Mutating an antibody Fv against a Halobacillus WYL domain-containing protein

A tyrosine sits on a strand of the target, a WYL domain-containing protein from Halobacillus, and the starting antibody Fv gathers aromatic side chains around it. All structures and binding changes here are computed, not measured.

Target: MIKLLNRASKTKRSLGMMYIDENGNVTQRKIRVVEVRVNHVLAYCYNRKQVRSFKKDGVLSVYPYKERTGVAVNG

Starting Fv: VH: QVQLKQSDAELVKPGASVKISCKASGYSSLNFLIHWVKQKPEQGLDWIGYIYLRRGITKYNEKFKDKVTLTADKSSSTASMHLNSLTSEDSAVYFCKRWTYPYDYWGQGTTLTVSS VL: DILMTQSHKFMSTSVGDRVSITCKASQDVGDNLAWYQQKPGRSPKVLIYSASNRFTGVPDRFTGSGSGTDFTLTISNVQSEDLTDYFCQQWDENPLTFGVGTKLELK

The predicted pose of the binder on its target:
Amino acid sequence: MIKLLNRASKTKRSLGMMYIDENGNVTQRKIRVVEVRVNHVLAYCYNRKQVRSFKKDGVLSVYPYKERTGVAVNG
Amino acid sequence: QVQLKQSDAELVKPGASVKISCKASGYSSLNFLIHWVKQKPEQGLDWIGYIYLRRGITKYNEKFKDKVTLTADKSSSTASMHLNSLTSEDSAVYFCKRWTYPYDYWGQGTTLTVSS
Amino acid sequence: DILMTQSHKFMSTSVGDRVSITCKASQDVGDNLAWYQQKPGRSPKVLIYSASNRFTGVPDRFTGSGSGTDFTLTISNVQSEDLTDYFCQQWDENPLTFGVGTKLELK
């Protein structure tokens, strides 16, 4: 998990992430890692269209996400 | 090496209760979900629910909410599924699973036979 | 609940052929679709996640495609060990739901 986060931060590749919040709600997110900190991951969240801080303890899983063509997504 | 080891097959009478266990072994944290899935012959899989091992948070398929109770023992990294008021419709193979890239962990399955 | 429909319960093929197995969701699930292989008496094994991403260690002959409601698992150059069961699973919303499977058989 941490190795994939660190690699994605350097390569600017998108990841899928399964995240559990403080209230126990599990969500699935597409993210682009900005920075891996000690206790948090700073990432652009495509779902929210903004940079968010995610607690590492809330990250249940991360996985590679193939980028679909960005133009096709708009069309 | 991380494994999900399930308890042995069970042969039980209608009306009884049973506990199926799933022990997670290896050097992982408890920061994951254990999903439970039911499989009957020639049928698709039914998702029963999950338990978040670290905090004991559960989510159930409404179809199983009155049949199944999921519990966790953090000290032994063991998830358990309790089935009550057994009928022949509960006869199936039950799997626990954990998905975390690059690993796809499934228990070996536990066959439950409910016979009158 | 999201119904996952695999239109063919059985499909016949030959070693070396190309076969496509389809899966349809009753509502848009985006890319939140996985494909599994299951051999008799064994636990399922993931082949494809996020509709088109090959899981680690899965041979290149397995390809996932589609998004939204219509998904395809394509097996090129079918091998004898591929003659088994395949099913899709959506993970877009709870309850997680599975297709009933397609059994790939020798013609």
């Amino acid at each position: 998990m941490i190795k994939l986060l660190n690699r994605a931060s350097k390569t600017k590749r998108s990841l899928g992430m399964m995240y559990i919040d403080e209230n126990g709600n599990v969500t699935q997110r597409k993210i682009r890692v900005v920075e891996v900190r000690v206790n948090h991951v700073l990432a652009y969240c495509y779902n929210r269209k903004q940079v968010r801080s995610f607690k590492k303890d809330g990250v249940l899983s991360v996985y590679p996400y193939k980028e679909r063509t960005g133009v096709a997504v708009n069309g | 090496q991380v494994q999900l080891k399930q308890s042995d097959a069970e042969l039980v009478k209608p009306g009884a209760s049973v506990k199926i266990s799933c022990k997670a072994s290896g050097y992982s944290s408890l920061n994951f979900l254990i999903h439970w899935v039911k499989q009957k012959p020639e049928q698709g899989l039914d998702w029963i629910g999950y338990i978040y091992l670290r905090r004991g948070i559960t989510k159930y398929n409404e179809k199983f909410k009155d049949k199944v109770t999921l519990t966790a023992d953090k000290s032994s990294s063991t998830a358990s599924m309790h089935l009550n008021s057994l009928t022949s419709e509960d006869s199936a193979v039950y799997f626990c699973k954990r998905w975390t890239y690059p690993y796809d962990y499934w228990g070996q399955g536990t066959t439950l036979t409910v016979s009158s | 609940d999201i119904l996952m429909t695999q239109s063919h319960k059985f499909m016949s093929t030959s070693v070396g052929d190309r076969v496509s197995i389809t899966c349809k969701a009753s509502q848009d699930v985006g890319d939140n679709l996985a494909w599994y292989q299951q051999k008799p008496g064994r636990s399922p094994k993931v082949l494809i996640y996020s509709a088109s991403n090959r899981f680690t260690g899965v041979p290149d002959r397995f390809t996932g495609s589609g998004s939204g409601t219509d998904f395809t698992l394509t097996i090129s150059n079918v091998q004898s060990e591929d003659l088994t069961d395949y099913f899709c699973q959506q993970w877009d919303e709870n309850p997680l739901t599975f297709g009933v499977g397609t059994k790939l058989e020798l013609k």

Numbering is sequential along each chain. Binder residues are marked VH or VL; all others are the target's. Each mutant is compared with the parent sequence, the best design so far, and its mutations carry forward only if it does better.

VL Leu33, in CDR-L1, has no steady target contact. Could VL L33V give the binder a tighter hold?

Prediction: No, the hold stays similar. The smaller valine also stays off the target.

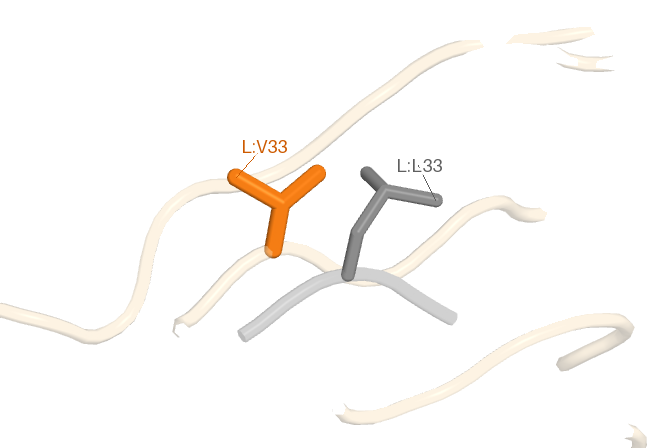
VL L33V, with no target residue in range; close-ups show old side chains gray, new ones orange and target residues blue. Here and below, any dashes link polar atoms that lie close in one sampled model; the discussion ignores those that don't recur across predictions.

VH Tyr52 packs against Ile20 and Leu60, VH Tyr101 meets Leu4, Tyr63 and Pro64, and VL Ser52 grazes Lys66. Can VH Y52F + VH Y101N + VL S52P out-bind the parent sequence?

Prediction: No, it ties. Phenylalanine keeps the hydrophobic contacts, asparagine meets Met18 and Tyr63 with a backbone hydrogen bond to Ser61, and proline grazes Arg68. VH Lys59 and VH Thr100 gain contacts while VL Trp91 loses some, so the changes may cancel.

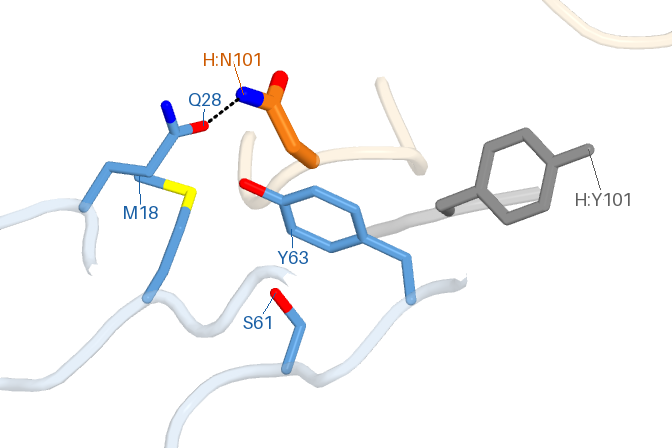
VH Y101N with target Met18, Gln28, Ser61 and Tyr63, the old binder overlaid on the new pose.

VL Ser52 only brushes Lys66. How does VL S52G fare against the parent sequence?

Prediction: It fares about equally. Glycine still brushes Lys66, suggesting that the serine hydroxyl contributes little.

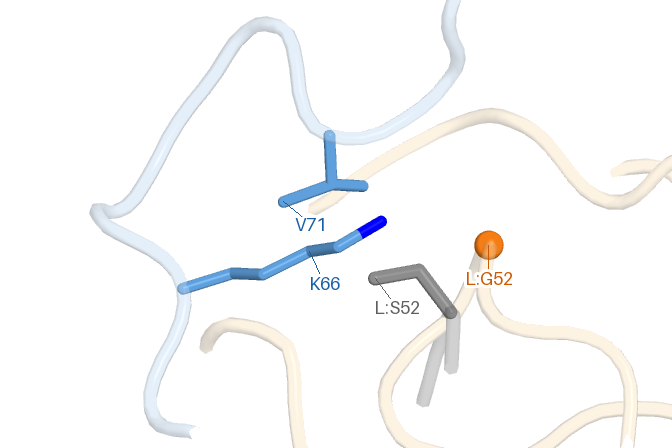
VL S52G with target Lys66 and Val71.

VH Asn31 hydrogen-bonds to the backbone of Asp57 and Val59, VH Tyr52 covers Ile20 and Leu60, and VL Asp31 skims Tyr65 and Arg68. Could VH N31V + VH Y52R + VL D31I tighten the hold?

Prediction: No, a looser hold, and the complex cannot be placed reliably. Valine lacks a hydrogen-bonding side chain and arginine brings charge to a hydrophobic patch. Either could hurt, but no mutation is isolated.

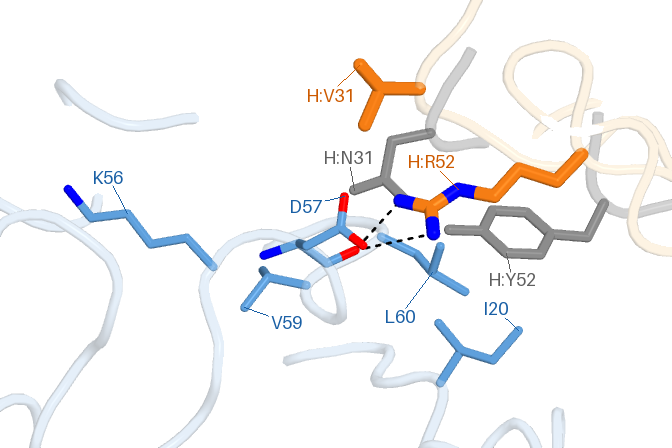
VH Y52R and VH N31V with target Ile20, Lys56, Asp57, Val59 and Leu60.

VL Asn32 lightly touches Gln28. Can VL N32K out-bind the parent sequence?

Prediction: Yes, it can, and it becomes the parent sequence. Lysine also just grazes Gln28, so its own contacts do not explain the gain. The pose shifts, bringing VH Thr100 onto Met18 and Leu60 and VH Lys59 onto Gly24. Hydrogen bonds from VH Arg55 to Glu22 and VL Trp91 to Gln28 disappear, as does VH Tyr101's contact with Pro64.

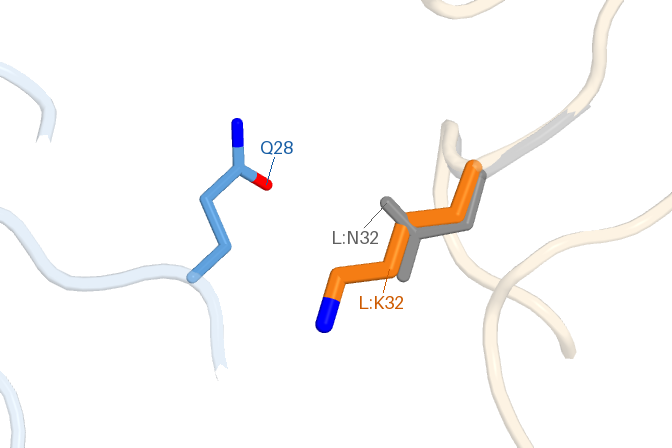
VL N32K with target Gln28, the old binder overlaid on the new pose.

VH Tyr50 hydrogen-bonds to the Gly24 backbone and rests on Val26, and VH Arg54 lies against Asp57. VH Tyr101 now meets Met18 and Tyr63, its backbone bonding to Ser61. How does VH Y50N + VH R54K + VH Y101R fare?

Prediction: It fares worse. Lysine forms a salt bridge with Asp57, and arginine keeps the old contacts while adding a hydrogen bond to Gln28. However, asparagine loses touch with the target and VH Thr100 leaves Met18. The new polar bonds apparently cannot offset these losses.

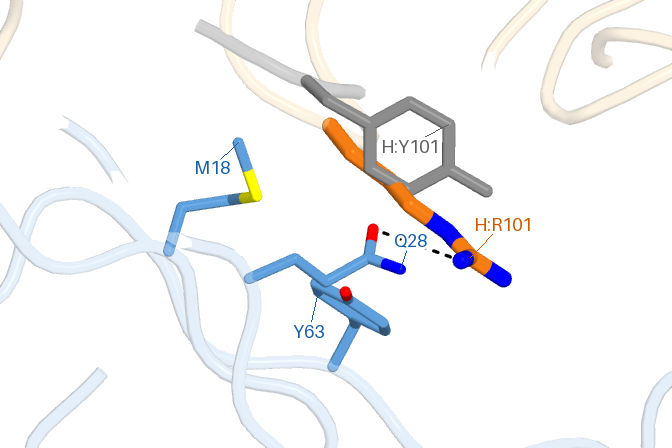
VH Y101R with target Met18, Gln28 and Tyr63.

VH Tyr101, in CDR-H3, lies against Met18 and Tyr63 and bonds to Ser61. Could VH Y101L give a tighter hold?

Prediction: No, the hold stays similar. Leucine keeps the packing and the backbone hydrogen bond, so an aromatic ring seems unnecessary here.

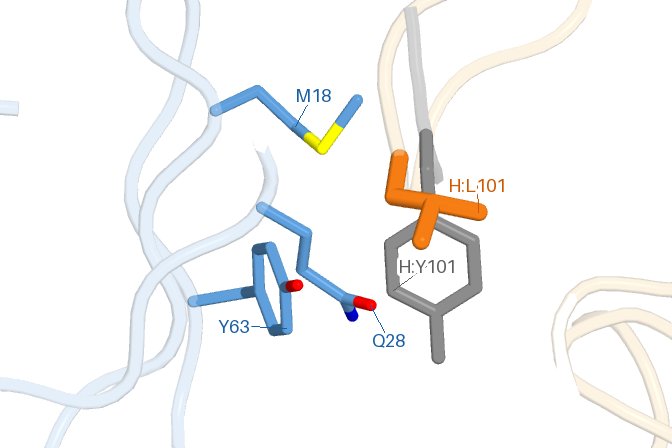
VH Y101L with target Met18, Gln28 and Tyr63.

VH Arg55 hydrogen-bonds to the Ile20 backbone, VH Ile57 skims the stretch from Asp21 to Gly24, and VL Lys32 grazes Gln28. Can VH R55I + VH I57A + VL K32R out-bind the parent sequence?

Prediction: No, it falls far short. Both new VH residues lose contact, while the VL arginine still grazes Gln28. The pose shifts, adding packing on Val26, Tyr63 and Lys66 but breaking hydrogen bonds from VH Asn31 and VH Tyr50 and parting VH Arg54 from Asp57. Shorter CDR-H2 side chains may remove an anchor, though the mutations are not separated.

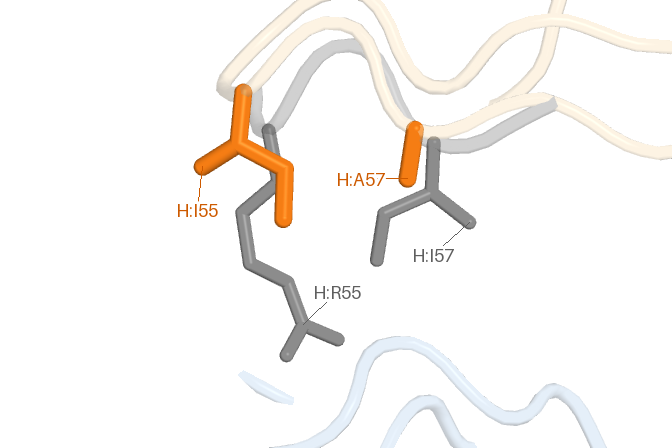
VH R55I and VH I57A, the old binder overlaid on the new pose, with no target residue in range.

VH Tyr50 reaches both the Gly24 backbone and Val26. How does VH Y50G fare?

Prediction: It fares worse. Glycine makes neither contact, and new packing of VH Trp99 on Met18 does not compensate. Like asparagine earlier, it probably lacks the reach that tyrosine's ring and hydroxyl provide.

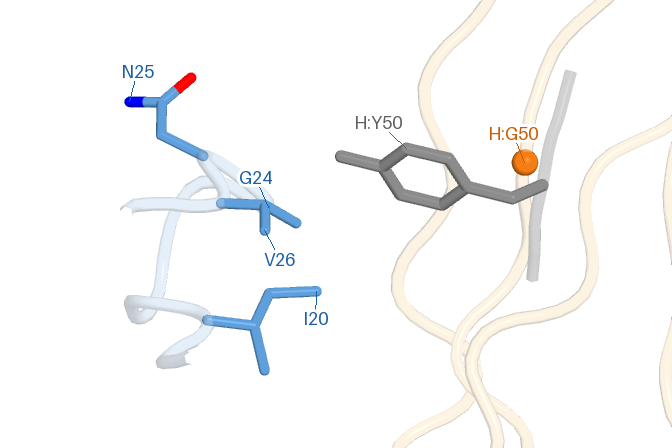
VH Y50G with target Ile20, Gly24, Asn25 and Val26.

VH Phe32 brushes Leu60, VH Tyr101 contacts Met18, Ser61 and Tyr63, and VL Glu93 has no steady partner. Could VH F32L + VH Y101L + VL E93Q tighten the hold?

Prediction: Yes, a tighter hold, and all three mutations enter the parent sequence. VH Leu101 preserves the old contacts, while VH Leu32 and VL Gln93 make no steady ones. The contacts leave the gain unexplained. VH Y101L alone tied, so the other mutations, or the combination, presumably matter.

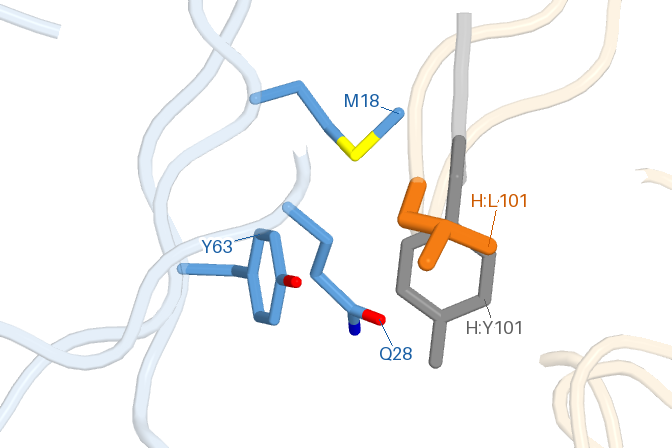
VH Y101L with target Met18, Gln28 and Tyr63.

VH Ser29, VH Asp104 and VL Leu33 all lack steady target contacts. Can VH S29N + VH D104E + VL L33V out-bind the parent sequence?

Prediction: No, it ties. These conservative replacements stay off the target too.

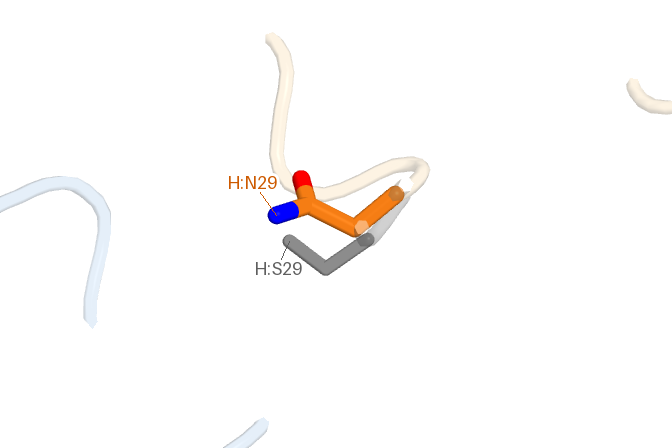
VH S29N, with no target residue in range.

VH Asp104, in CDR-H3, does not engage the target. How does VH D104E fare alone?

Prediction: It fares about equally. Glutamate keeps the charge, and its extra length finds no partner.

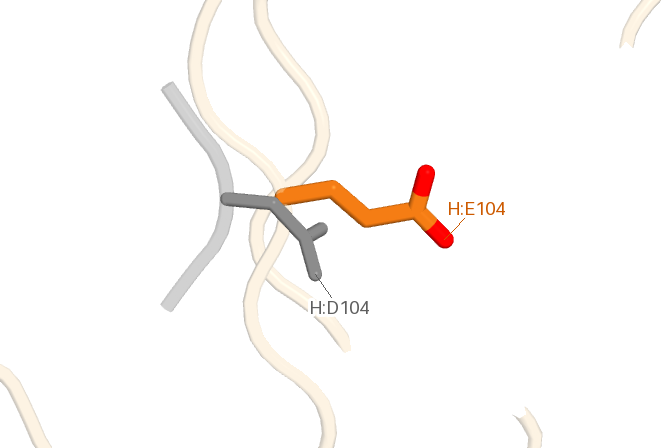
VH D104E, with no target residue in range.

VL Asp92, like VH Ser29 and VL Leu33, makes no lasting contact. Could VH S29N + VL L33V + VL D92Y give a tighter hold?

Prediction: No, the hold stays similar. None of the new residues engages the target. Hydrogen bonds appear from VL Lys32 to Gln28 and from the VL Gly66 backbone to Arg68, but seem to add little.

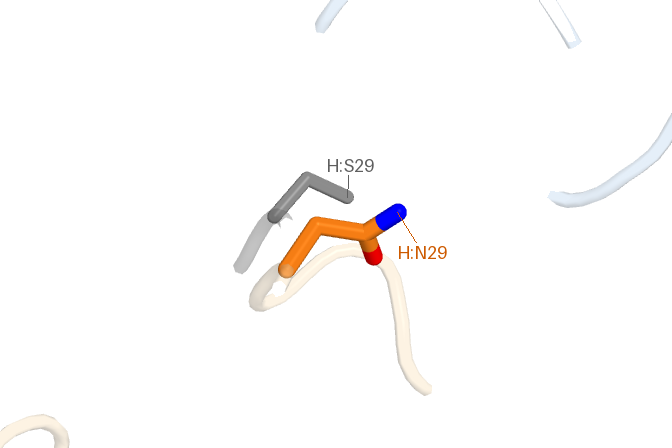
VH S29N, with no target residue close enough to draw.

VH Tyr52 covers Ile20 and Leu60 and now bonds to the Asp57 backbone. VH Lys59 bonds to the Asn23 backbone and rests on Gly24, while VL Lys32 grazes Gln28. Can VH Y52I + VH K59L + VL K32F out-bind the parent sequence?

Prediction: No, it falls far short, and no dependable pose emerges. Losing the VH ring and both VH side chains' hydrogen-bonding groups is a plausible cause, but the blame cannot be divided.

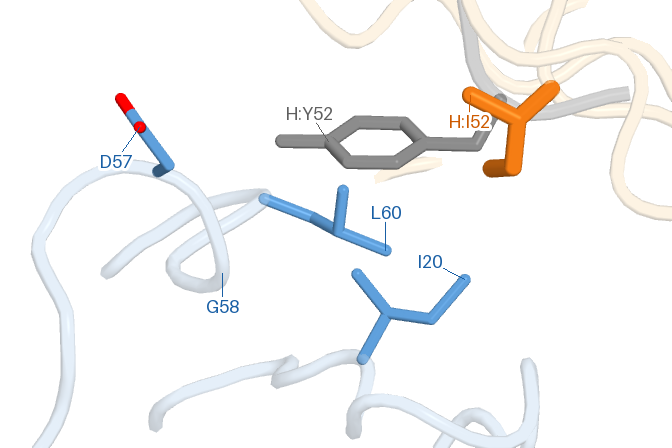
VH Y52I with target Ile20, Asp57, Gly58 and Leu60.

VH Thr100 nestles against Met18, Leu60 and Ser61, VL Lys32 brushes Gln28, and VL Asp92 has no steady partner. How does VH T100S + VL K32N + VL D92Y fare?

Prediction: It fares about equally. Serine trades packing for a hydrogen bond to Ser61, asparagine brushes Gln28, and tyrosine stays clear. The once helpful lysine thus seems dispensable in this combination.

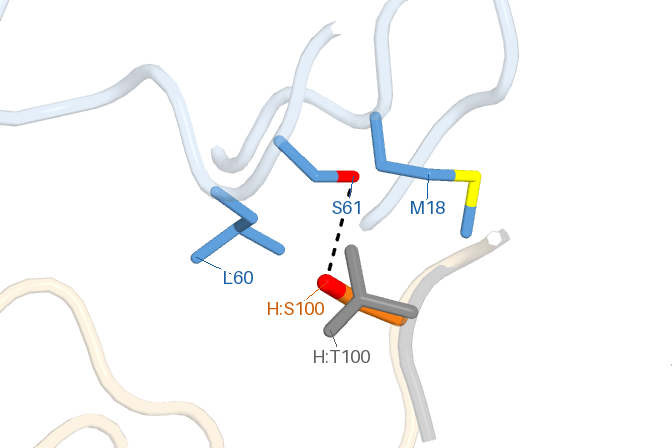
VH T100S with target Met18, Leu60 and Ser61.

VH Ser29, in CDR-H1, has no steady hold on the target. Could VH S29N alone tighten binding?

Prediction: No, the hold stays similar. Asparagine finds no lasting partner either.

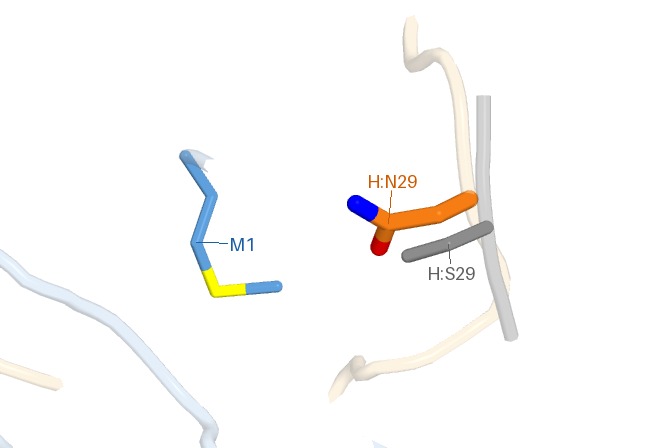
VH S29N with target Met1.

The best design carries VH F32L + VH Y101L + VL N32K + VL E93Q. It is predicted to bind far better than the start, with moderate confidence in the modelled interface.

Final Fv: VH: QVQLKQSDAELVKPGASVKISCKASGYSSLNLLIHWVKQKPEQGLDWIGYIYLRRGITKYNEKFKDKVTLTADKSSSTASMHLNSLTSEDSAVYFCKRWTLPYDYWGQGTTLTVSS VL: DILMTQSHKFMSTSVGDRVSITCKASQDVGDKLAWYQQKPGRSPKVLIYSASNRFTGVPDRFTGSGSGTDFTLTISNVQSEDLTDYFCQQWDQNPLTFGVGTKLELK

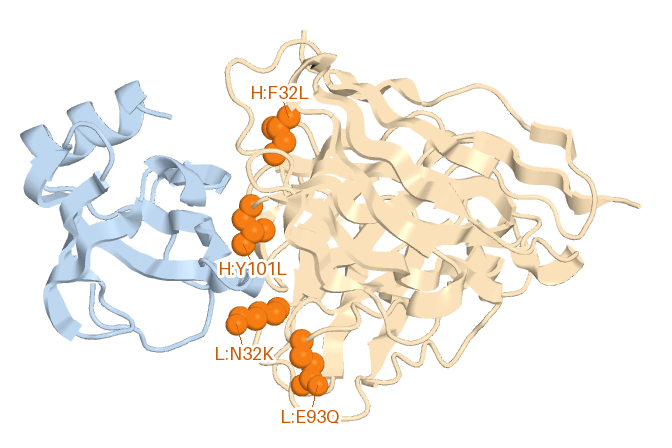
The final complex, target pale blue and binder pale orange, with side chains that differ from the start as orange spheres.

The predictions favor hydrophobic cover for the target's strands. VH Leu33 and VH Tyr52 cover Leu60, VH Thr100 and VH Leu101 meet Met18, and VH Leu101 and VH Pro102 meet Tyr63. Leucine serves as well as tyrosine at VH 101. An aromatic ring appears preferable at VH 52, although that position only changed alongside others. The clearest single preference is tyrosine at VH 50, spanning Val26 and the Gly24 backbone.

Around this core, the predictions favor keeping polar side chains that reach the target's backbone: VH Asn31 for Lys56 and Val59, VH Arg55 for Asp21, and VH Lys59 for Asn23. Salt bridges join VH Arg55 to Asp57 and VL Asp31 to Arg68, while VL Trp91 rests on Gln28. The changes to avoid are shrinking VH Tyr50 and replacing the backbone-bonding side chains with hydrophobic ones. Conservative swaps away from the interface mostly tie, yet the predicted gains come without new contacts from the mutated residues, so positions bordering the site remain worth testing.